# Fitting a nanobody to a helix-turn-helix protein

How does a binder cover exposed aromatic rings while also satisfying the charges and backbone polar groups beside them? That is the problem posed by this site, a patch of helices and loops on a helix-turn-helix domain-containing protein from Pseudomonadota. Every structure and change in binding described here is computed rather than measured.

The target: MFRTEPVPLSRWIWKQRLDACRRDLADPRWREQGISDIAFSWGFNTAAHFSRSFREEYGVSPREWRHGVLPGARA

The starting nanobody: QVQLVESGGGLVQPGGSLRLSCAASGFTFSSAIMNWYRQVPGQGLEWVTSIDTDGNTRYADSVKGRFTVSRDNPKSTVSLQMNSLKPEDTGVYYCMANPLLQPSVTHWGQGTQVTVSS

Computed backbone of the complex, before any changes:
């Protein structure tokens, strides 16, 4: 018998942080804020880890995502 | 109703210290990433520091080693200890909450003025 494990709370919180960052990166209100500053405001500790995690989750880098949705925003 | 109320700002000489406090209500404080931002005259809004739900902290390079953020979840308070203050630290300091429980909506305080001048 095989059972699927529920998503751990820490993984769920991590996903919420990523989803919030993805939203904020596309929000004109945050146009002047750097990508890493947005990540830090949601509790990510390093820009490199954030970028890798974001790409793993969404298939594009934070910079690629933002440029495609909000051209001219700060990188 | 969410409220974030900053206090502790004031006038201080270069090299001095101030401690800012932010009292929070109307949301689950222990489940929010707490942030300090500042508005420096003639510049845009600048992220200063974050403290996550586990107490892990991150600092902008410009304040690292001089500023210490802390939180007191039972009192729903986040604090910013600012040491070795410089004229370029002058600005309005805002407390900001990024809650992780529903909804993940950013909340801002109204700000407290910090002036570093001889």
């Amino acid at each position: 018998m095989f059972r699927t494990e529920p998503v751990p709370l820490s993984r769920w919180i991590w996903k919420q942080r990523l989803d919030a960052c993805r939203r904020d990166l596309a929000d004109p209100r945050w146009r002047e804020q750097g990508i890493s500053d947005i990540a830090f405001s949601w509790g990510f500790n390093t820009a490199a880890h954030f970028s890798r995690s974001f790409r793993e989750e969404y298939g594009v880098s934070p910079r690629e995502w933002r440029h495609g949705v909000l051209p001219g925003a700060r990188a | 109703q969410v409220q974030l109320v900053e206090s502790g700002g004031g006038l201080v000489q270069p090299g001095g210290s101030l401690r800012l406090s932010c009292a929070a209500s109307g949301f689950t404080f222990s489940s929010a990433i707490m942030n300090w931002y500042r508005q420096v005259p003639g510049q845009g809004l600048e992220w200063v520091t974050s403290i996550d739900t586990d107490g892990n902290t991150r600092y902008a390079d410009s304040v690292k080693g001089r500023f210490t953020v802390s939180r007191d979840n039972p009192k729903s308070t986040v604090s910013l200890q600012m040491n070795s203050l410089k004229p370029e630290d002058t600005g309005v300091y805002y407390c900001m909450a990024n809650p992780l429980l529903q909804p993940s909506v950013t909340h801002w305080g109204q700000g407290t003025q910090v002036t570093v001048s001889s």

Residues are numbered sequentially along each chain, not by an antibody scheme. Each candidate is made from, and compared with, the parent sequence, meaning the best design so far.

## CDR1 and the end of a target helix

What happens with histidine in place of the binder's Asn35?

Prediction: The swap is expected to hurt badly, and the parent sequence stays. Asn35 rests against target Ser41 and hydrogen bonds to its backbone, whereas the histidine candidate has no reliable pose. A ring may be too bulky where the small amide fits.

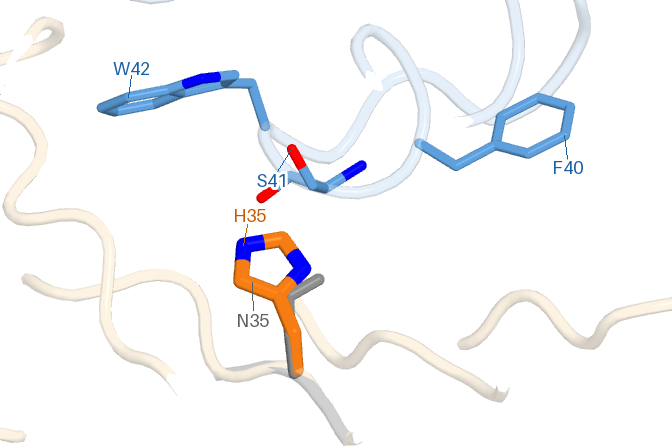
Histidine (orange) in place of Asn35 (gray), overlaid on the parent's pose, with target Phe40, Ser41 and Trp42 in blue. Throughout, dashed lines are the polar contacts of just the one model drawn; the discussion ignores those that don't recur across predictions.

How does threonine fare in place of Ile33?

Prediction: It scores above the parent sequence and is carried forward. Threonine keeps isoleucine's contacts with target Trp42 and Gly43, adds Ser41, and hydrogen bonds to the Trp42 backbone. Binder Asp52 also gains a hydrogen bond to target Asn45. Smaller size, the hydroxyl or both could be responsible.

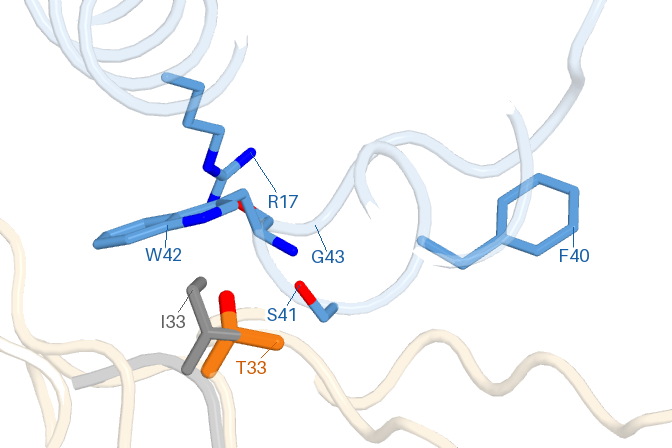
Threonine in place of Ile33, beside target Ser41, Trp42 and Gly43.

## The CDR3 and CDR2 flanks

What does tyrosine do in place of Ser104, in CDR3?

Prediction: This candidate falls far below the parent sequence and is dropped. Ser104 touches target Trp42, and its backbone hydrogen bonds to target Arg23. With tyrosine the binder cannot be placed confidently, perhaps because the ring crowds this edge.

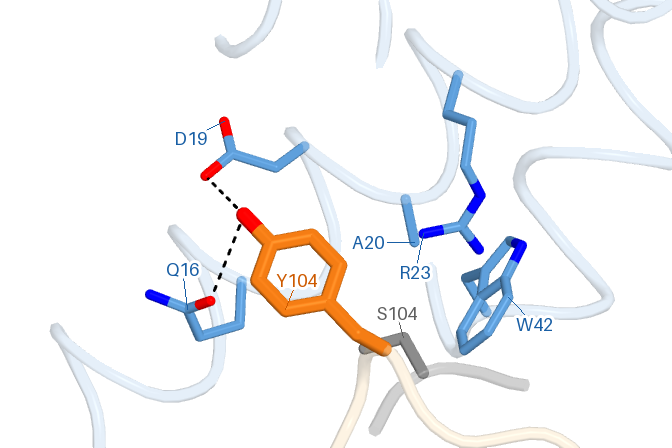
Tyrosine in place of Ser104, with target Gln16, Ala20, Arg23 and Trp42.

And valine in place of Arg58, in CDR2?

Prediction: A large loss is expected, so arginine stays. Arg58 lies against target Phe40 and Asn45 and hydrogen bonds to the Asn45 backbone. Valine yields no dependable pose, plausibly because it lacks both the reach and the polar tip.

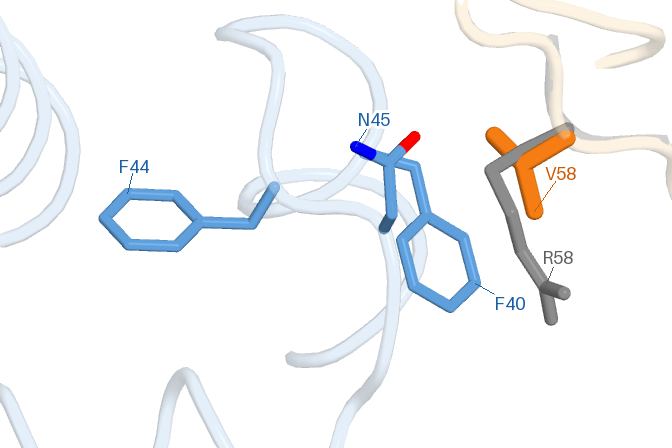
Valine in place of Arg58, overlaid on the parent's pose near target Phe40, Phe44 and Asn45.

## Along the target from Phe40 to Asn45

What follows from valine in place of Thr33, together with glutamate in place of Asp54 in CDR2?

Prediction: The pair is expected to help, and both swaps enter the parent sequence. Valine still touches target Ser41, Trp42 and Gly43 but gives up threonine's hydrogen bond, which suggests that bond is dispensable. Neither acid at binder position 54 contacts the target steadily. The contacts do not explain the gain, and neither swap can be credited alone.

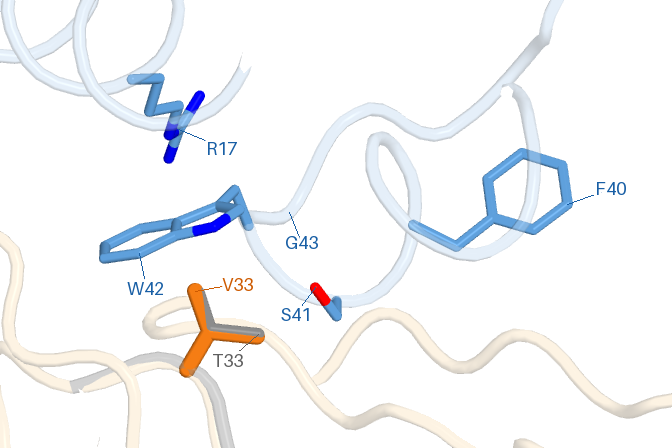
Valine in place of Thr33, beside target Ser41, Trp42 and Gly43.

What about asparagine in place of Asp52, in CDR2?

Prediction: The candidate scores above the parent sequence and replaces it. Asp52 only grazes target Gly43 and Asn45, while Asn52 leans on target Phe40 and hydrogen bonds to Asn45. A neutral amide may sit more easily beside an aromatic ring than a carboxylate does.

The pose also shifts. In the binder's framework, Tyr37 gains a hydrogen bond to target Gln33, Trp47 meets that same residue, and Leu45 meets target Trp30. Meanwhile binder Val33 leaves target Trp42 and Gly43, and binder Asn35 loses its bond to the target's Ser41 backbone.

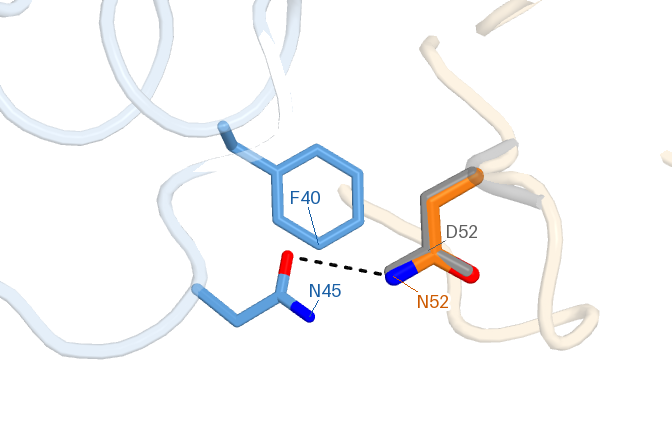
Asparagine in place of Asp52 near target Phe40 and Asn45, with the old binder overlaid on the new pose.

## Around target Trp42 and Phe40

How does arginine do in place of Leu100, in CDR3?

Prediction: It is expected to hurt severely and is not kept. Leu100 nestles against target Arg17, Trp42 and Gly43, its backbone hydrogen bonding to Arg17. The new arginine brings a positive charge close to Arg17, so repulsion is a likely cause. Binder Tyr37 and Asn98 lose hydrogen bonds and Pro99 loses packing, although Arg58 gains contact with target Ser36.

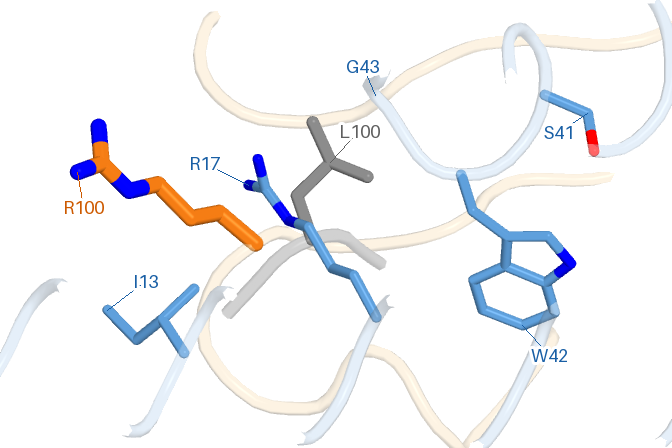
Arginine in place of Leu100, with target Ile13, Arg17, Trp42 and Gly43.

What comes of tyrosine in place of Thr57, in CDR2?

Prediction: The candidate scores about level with the parent sequence, which stays. Both residues merely brush target Phe40, so the added ring appears to find nothing more to hold.

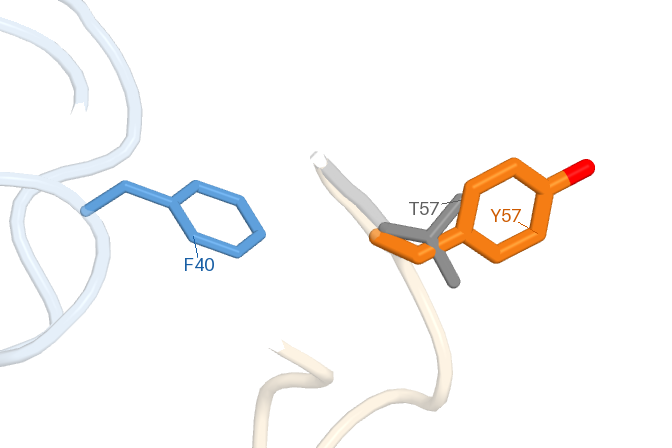
Tyrosine in place of Thr57, near target Phe40.

What if serine stands in place of Arg58?

Prediction: This scores far below the parent sequence and is discarded. By now Arg58 forms a salt bridge with target Asp37, alongside its contacts with target Phe40 and the Asn45 backbone. Serine instead hydrogen bonds to target Arg23 in a shifted pose, and binder Asp61 loses its salt bridge with target Arg74. Arginine seems to help set the binder's orientation.

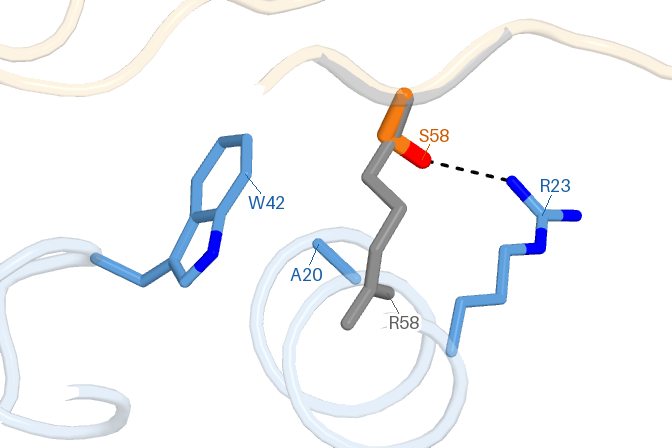
Serine in place of Arg58 with target Ala20, Arg23 and Trp42, the old binder overlaid on the new pose.

What is the effect of valine in place of Asn98, in CDR3?

Prediction: The swap is expected to hurt, and asparagine remains. Asn98 hydrogen bonds to both the backbone and side chain of target Ser41 and touches target Trp42. Valine keeps only the Trp42 contact, and the missing bonds probably contribute to the loss. Binder Pro103 gains contact with target Ile13, but binder Tyr37 loses a hydrogen bond and Pro99 its packing.

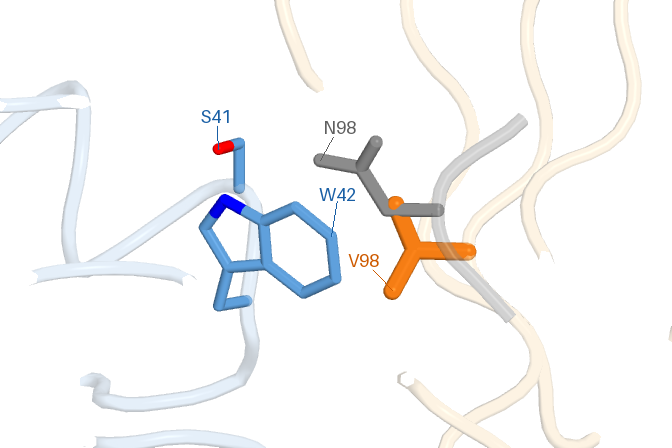
Valine in place of Asn98, beside target Ser41 and Trp42.

How does serine compare in place of Asn56, in CDR2?

Prediction: Little change is expected, and the parent sequence stands. Either side chain rests on target Phe40, so this contact does not seem to need the amide.

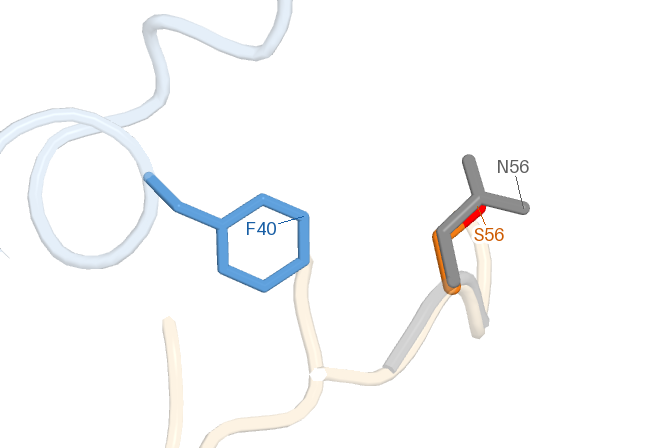
Serine in place of Asn56, next to target Phe40.

## The rim of the interface

What happens with glycine in place of Glu54 and histidine in place of Ser104?

Prediction: Together they score far below the parent sequence, and neither is kept. Glu54 only skims target Asn45, as Ser104 does target Arg23, yet the candidate has no trustworthy pose. Such faint contacts do not explain the drop. A ring at position 104 could crowd the site, as suspected for tyrosine, or glycine could loosen CDR2, but the effects cannot be separated.

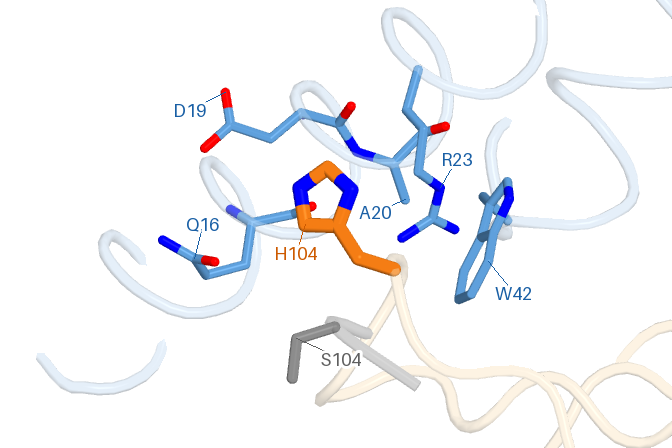
Histidine in place of Ser104, overlaid on the parent's pose with target Gln16, Ala20, Arg23 and Trp42.

## CDR2 and CDR1 over target Phe40

What about leucine in place of Arg58?

Prediction: It is expected to hurt greatly, so the parent sequence is unchanged. Where arginine engages target Asp37, Phe40 and Asn45, leucine leaves the binder's placement uncertain. Hydrocarbon alone apparently cannot replace a charged, hydrogen-bonding tip.

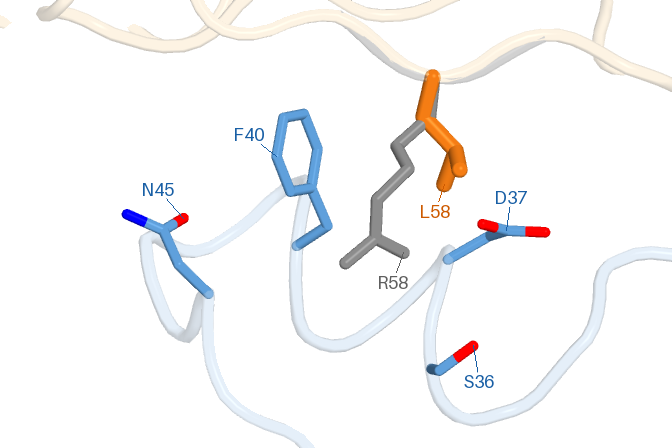
Leucine in place of Arg58, overlaid on the parent's pose near target Asp37, Phe40 and Asn45.

And tyrosine in place of Asn56?

Prediction: The result is roughly a tie, and Asn56 stays. Tyrosine touches target Phe40 as asparagine does, while binder Leu100 loses its packing against target Arg17. Position 56 appears to tolerate small and large side chains alike.

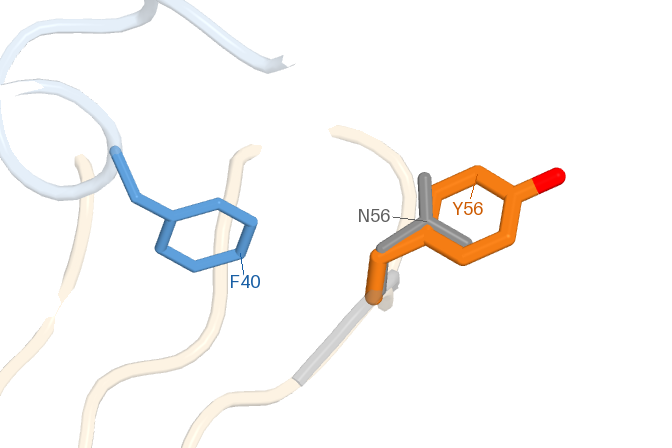
Tyrosine in place of Asn56, next to target Phe40.

What does serine do in place of Asn52?

Prediction: The candidate lands far below the parent sequence and is set aside. Asparagine's contacts with target Phe40 and Asn45 give way to serine's with target Trp12 and Gln16, and binder Pro99 leaves target Trp42. Serine is also neutral, so the amide's reach and hydrogen bonding probably matter beyond the absence of charge.

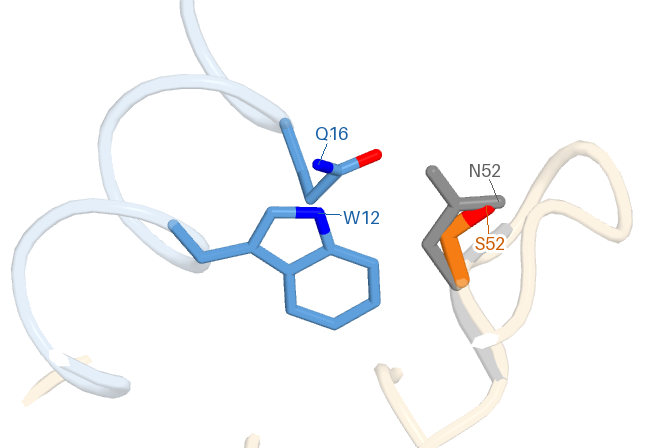
Serine in place of Asn52 with target Trp12 and Gln16, the old binder overlaid on the new pose.

How does tyrosine fare in place of Arg58?

Prediction: A steep loss is expected, and arginine is retained. Tyrosine touches target Phe40 and hydrogen bonds to the backbone and side chain of target Asn45, but cannot form arginine's salt bridge with target Asp37. The pose shifts, costing binder Tyr37 and Trp47 their contacts with target Gln33, and binder Asn52 its packing on Phe40. Missing positive charge is a plausible cause, shared by every replacement tried here.

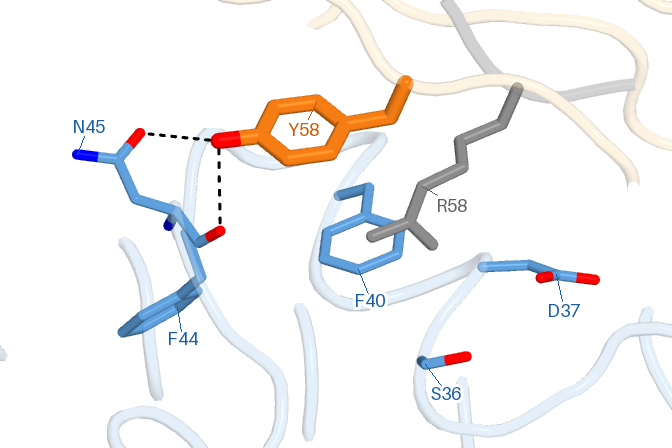
Tyrosine in place of Arg58, among target Asp37, Phe40 and Asn45.

What comes of glutamine in place of the binder's Val33?

Prediction: It scores far below the parent sequence, so valine stays. Valine touches just target Ser41, while glutamine also reaches target Trp42 and Gly43 and hydrogen bonds to the Phe40 backbone. However, binder Pro99 loses its contact with Trp42. The longer side chain may disturb CDR3 or be costly to strip of water, despite its added contacts.

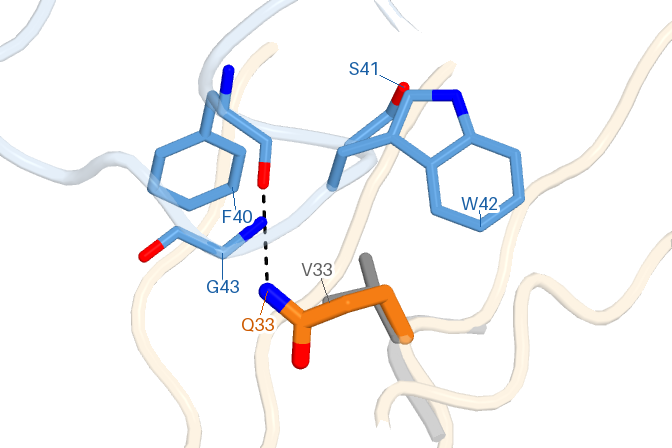
Glutamine in place of Val33, beside target Phe40, Ser41, Trp42 and Gly43.

## The whole interface

The best design carries valine in place of Ile33, asparagine in place of Asp52 and glutamate in place of Asp54. It scores far above the starting nanobody, and its interface is predicted with confidence.

Its sequence: QVQLVESGGGLVQPGGSLRLSCAASGFTFSSAVMNWYRQVPGQGLEWVTSINTEGNTRYADSVKGRFTVSRDNPKSTVSLQMNSLKPEDTGVYYCMANPLLQPSVTHWGQGTQVTVSS

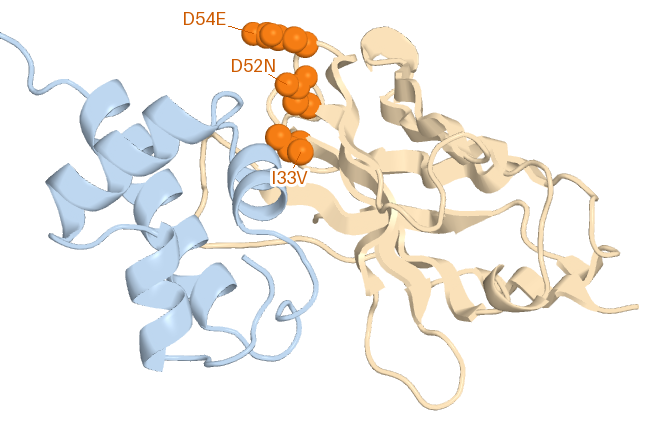
The final complex, with the target pale blue, the binder pale orange and side chains that differ from the start as orange spheres.

What does this target want from a binder?

The predictions favor side chains that combine packing with well-placed polar bonds. In CDR2, that means arginine at 58, lying on target Phe40 and pairing with Asp37, and asparagine at 52, spanning target Phe40 and Asn45. In CDR3, they favor asparagine at 98 to hydrogen bond with target Ser41, and uncharged leucine at 100 against target Arg17 and Trp42. A compact, branched residue such as valine or threonine suits binder position 33.

Other modelled contacts are untested by swaps. Binder Tyr37, Leu45 and Trp108 surround target Trp30, binder Pro99, Pro103 and Thr106 cover target Trp42, and binder Asp61 pairs with target Arg74.

The swaps tried at binder positions 56 and 57 make little predicted difference. The predictions argue against rings at 35 or 104, glutamine at 33, serine at 52, valine at 98, a positive charge at 100, and giving up the arginine at 58.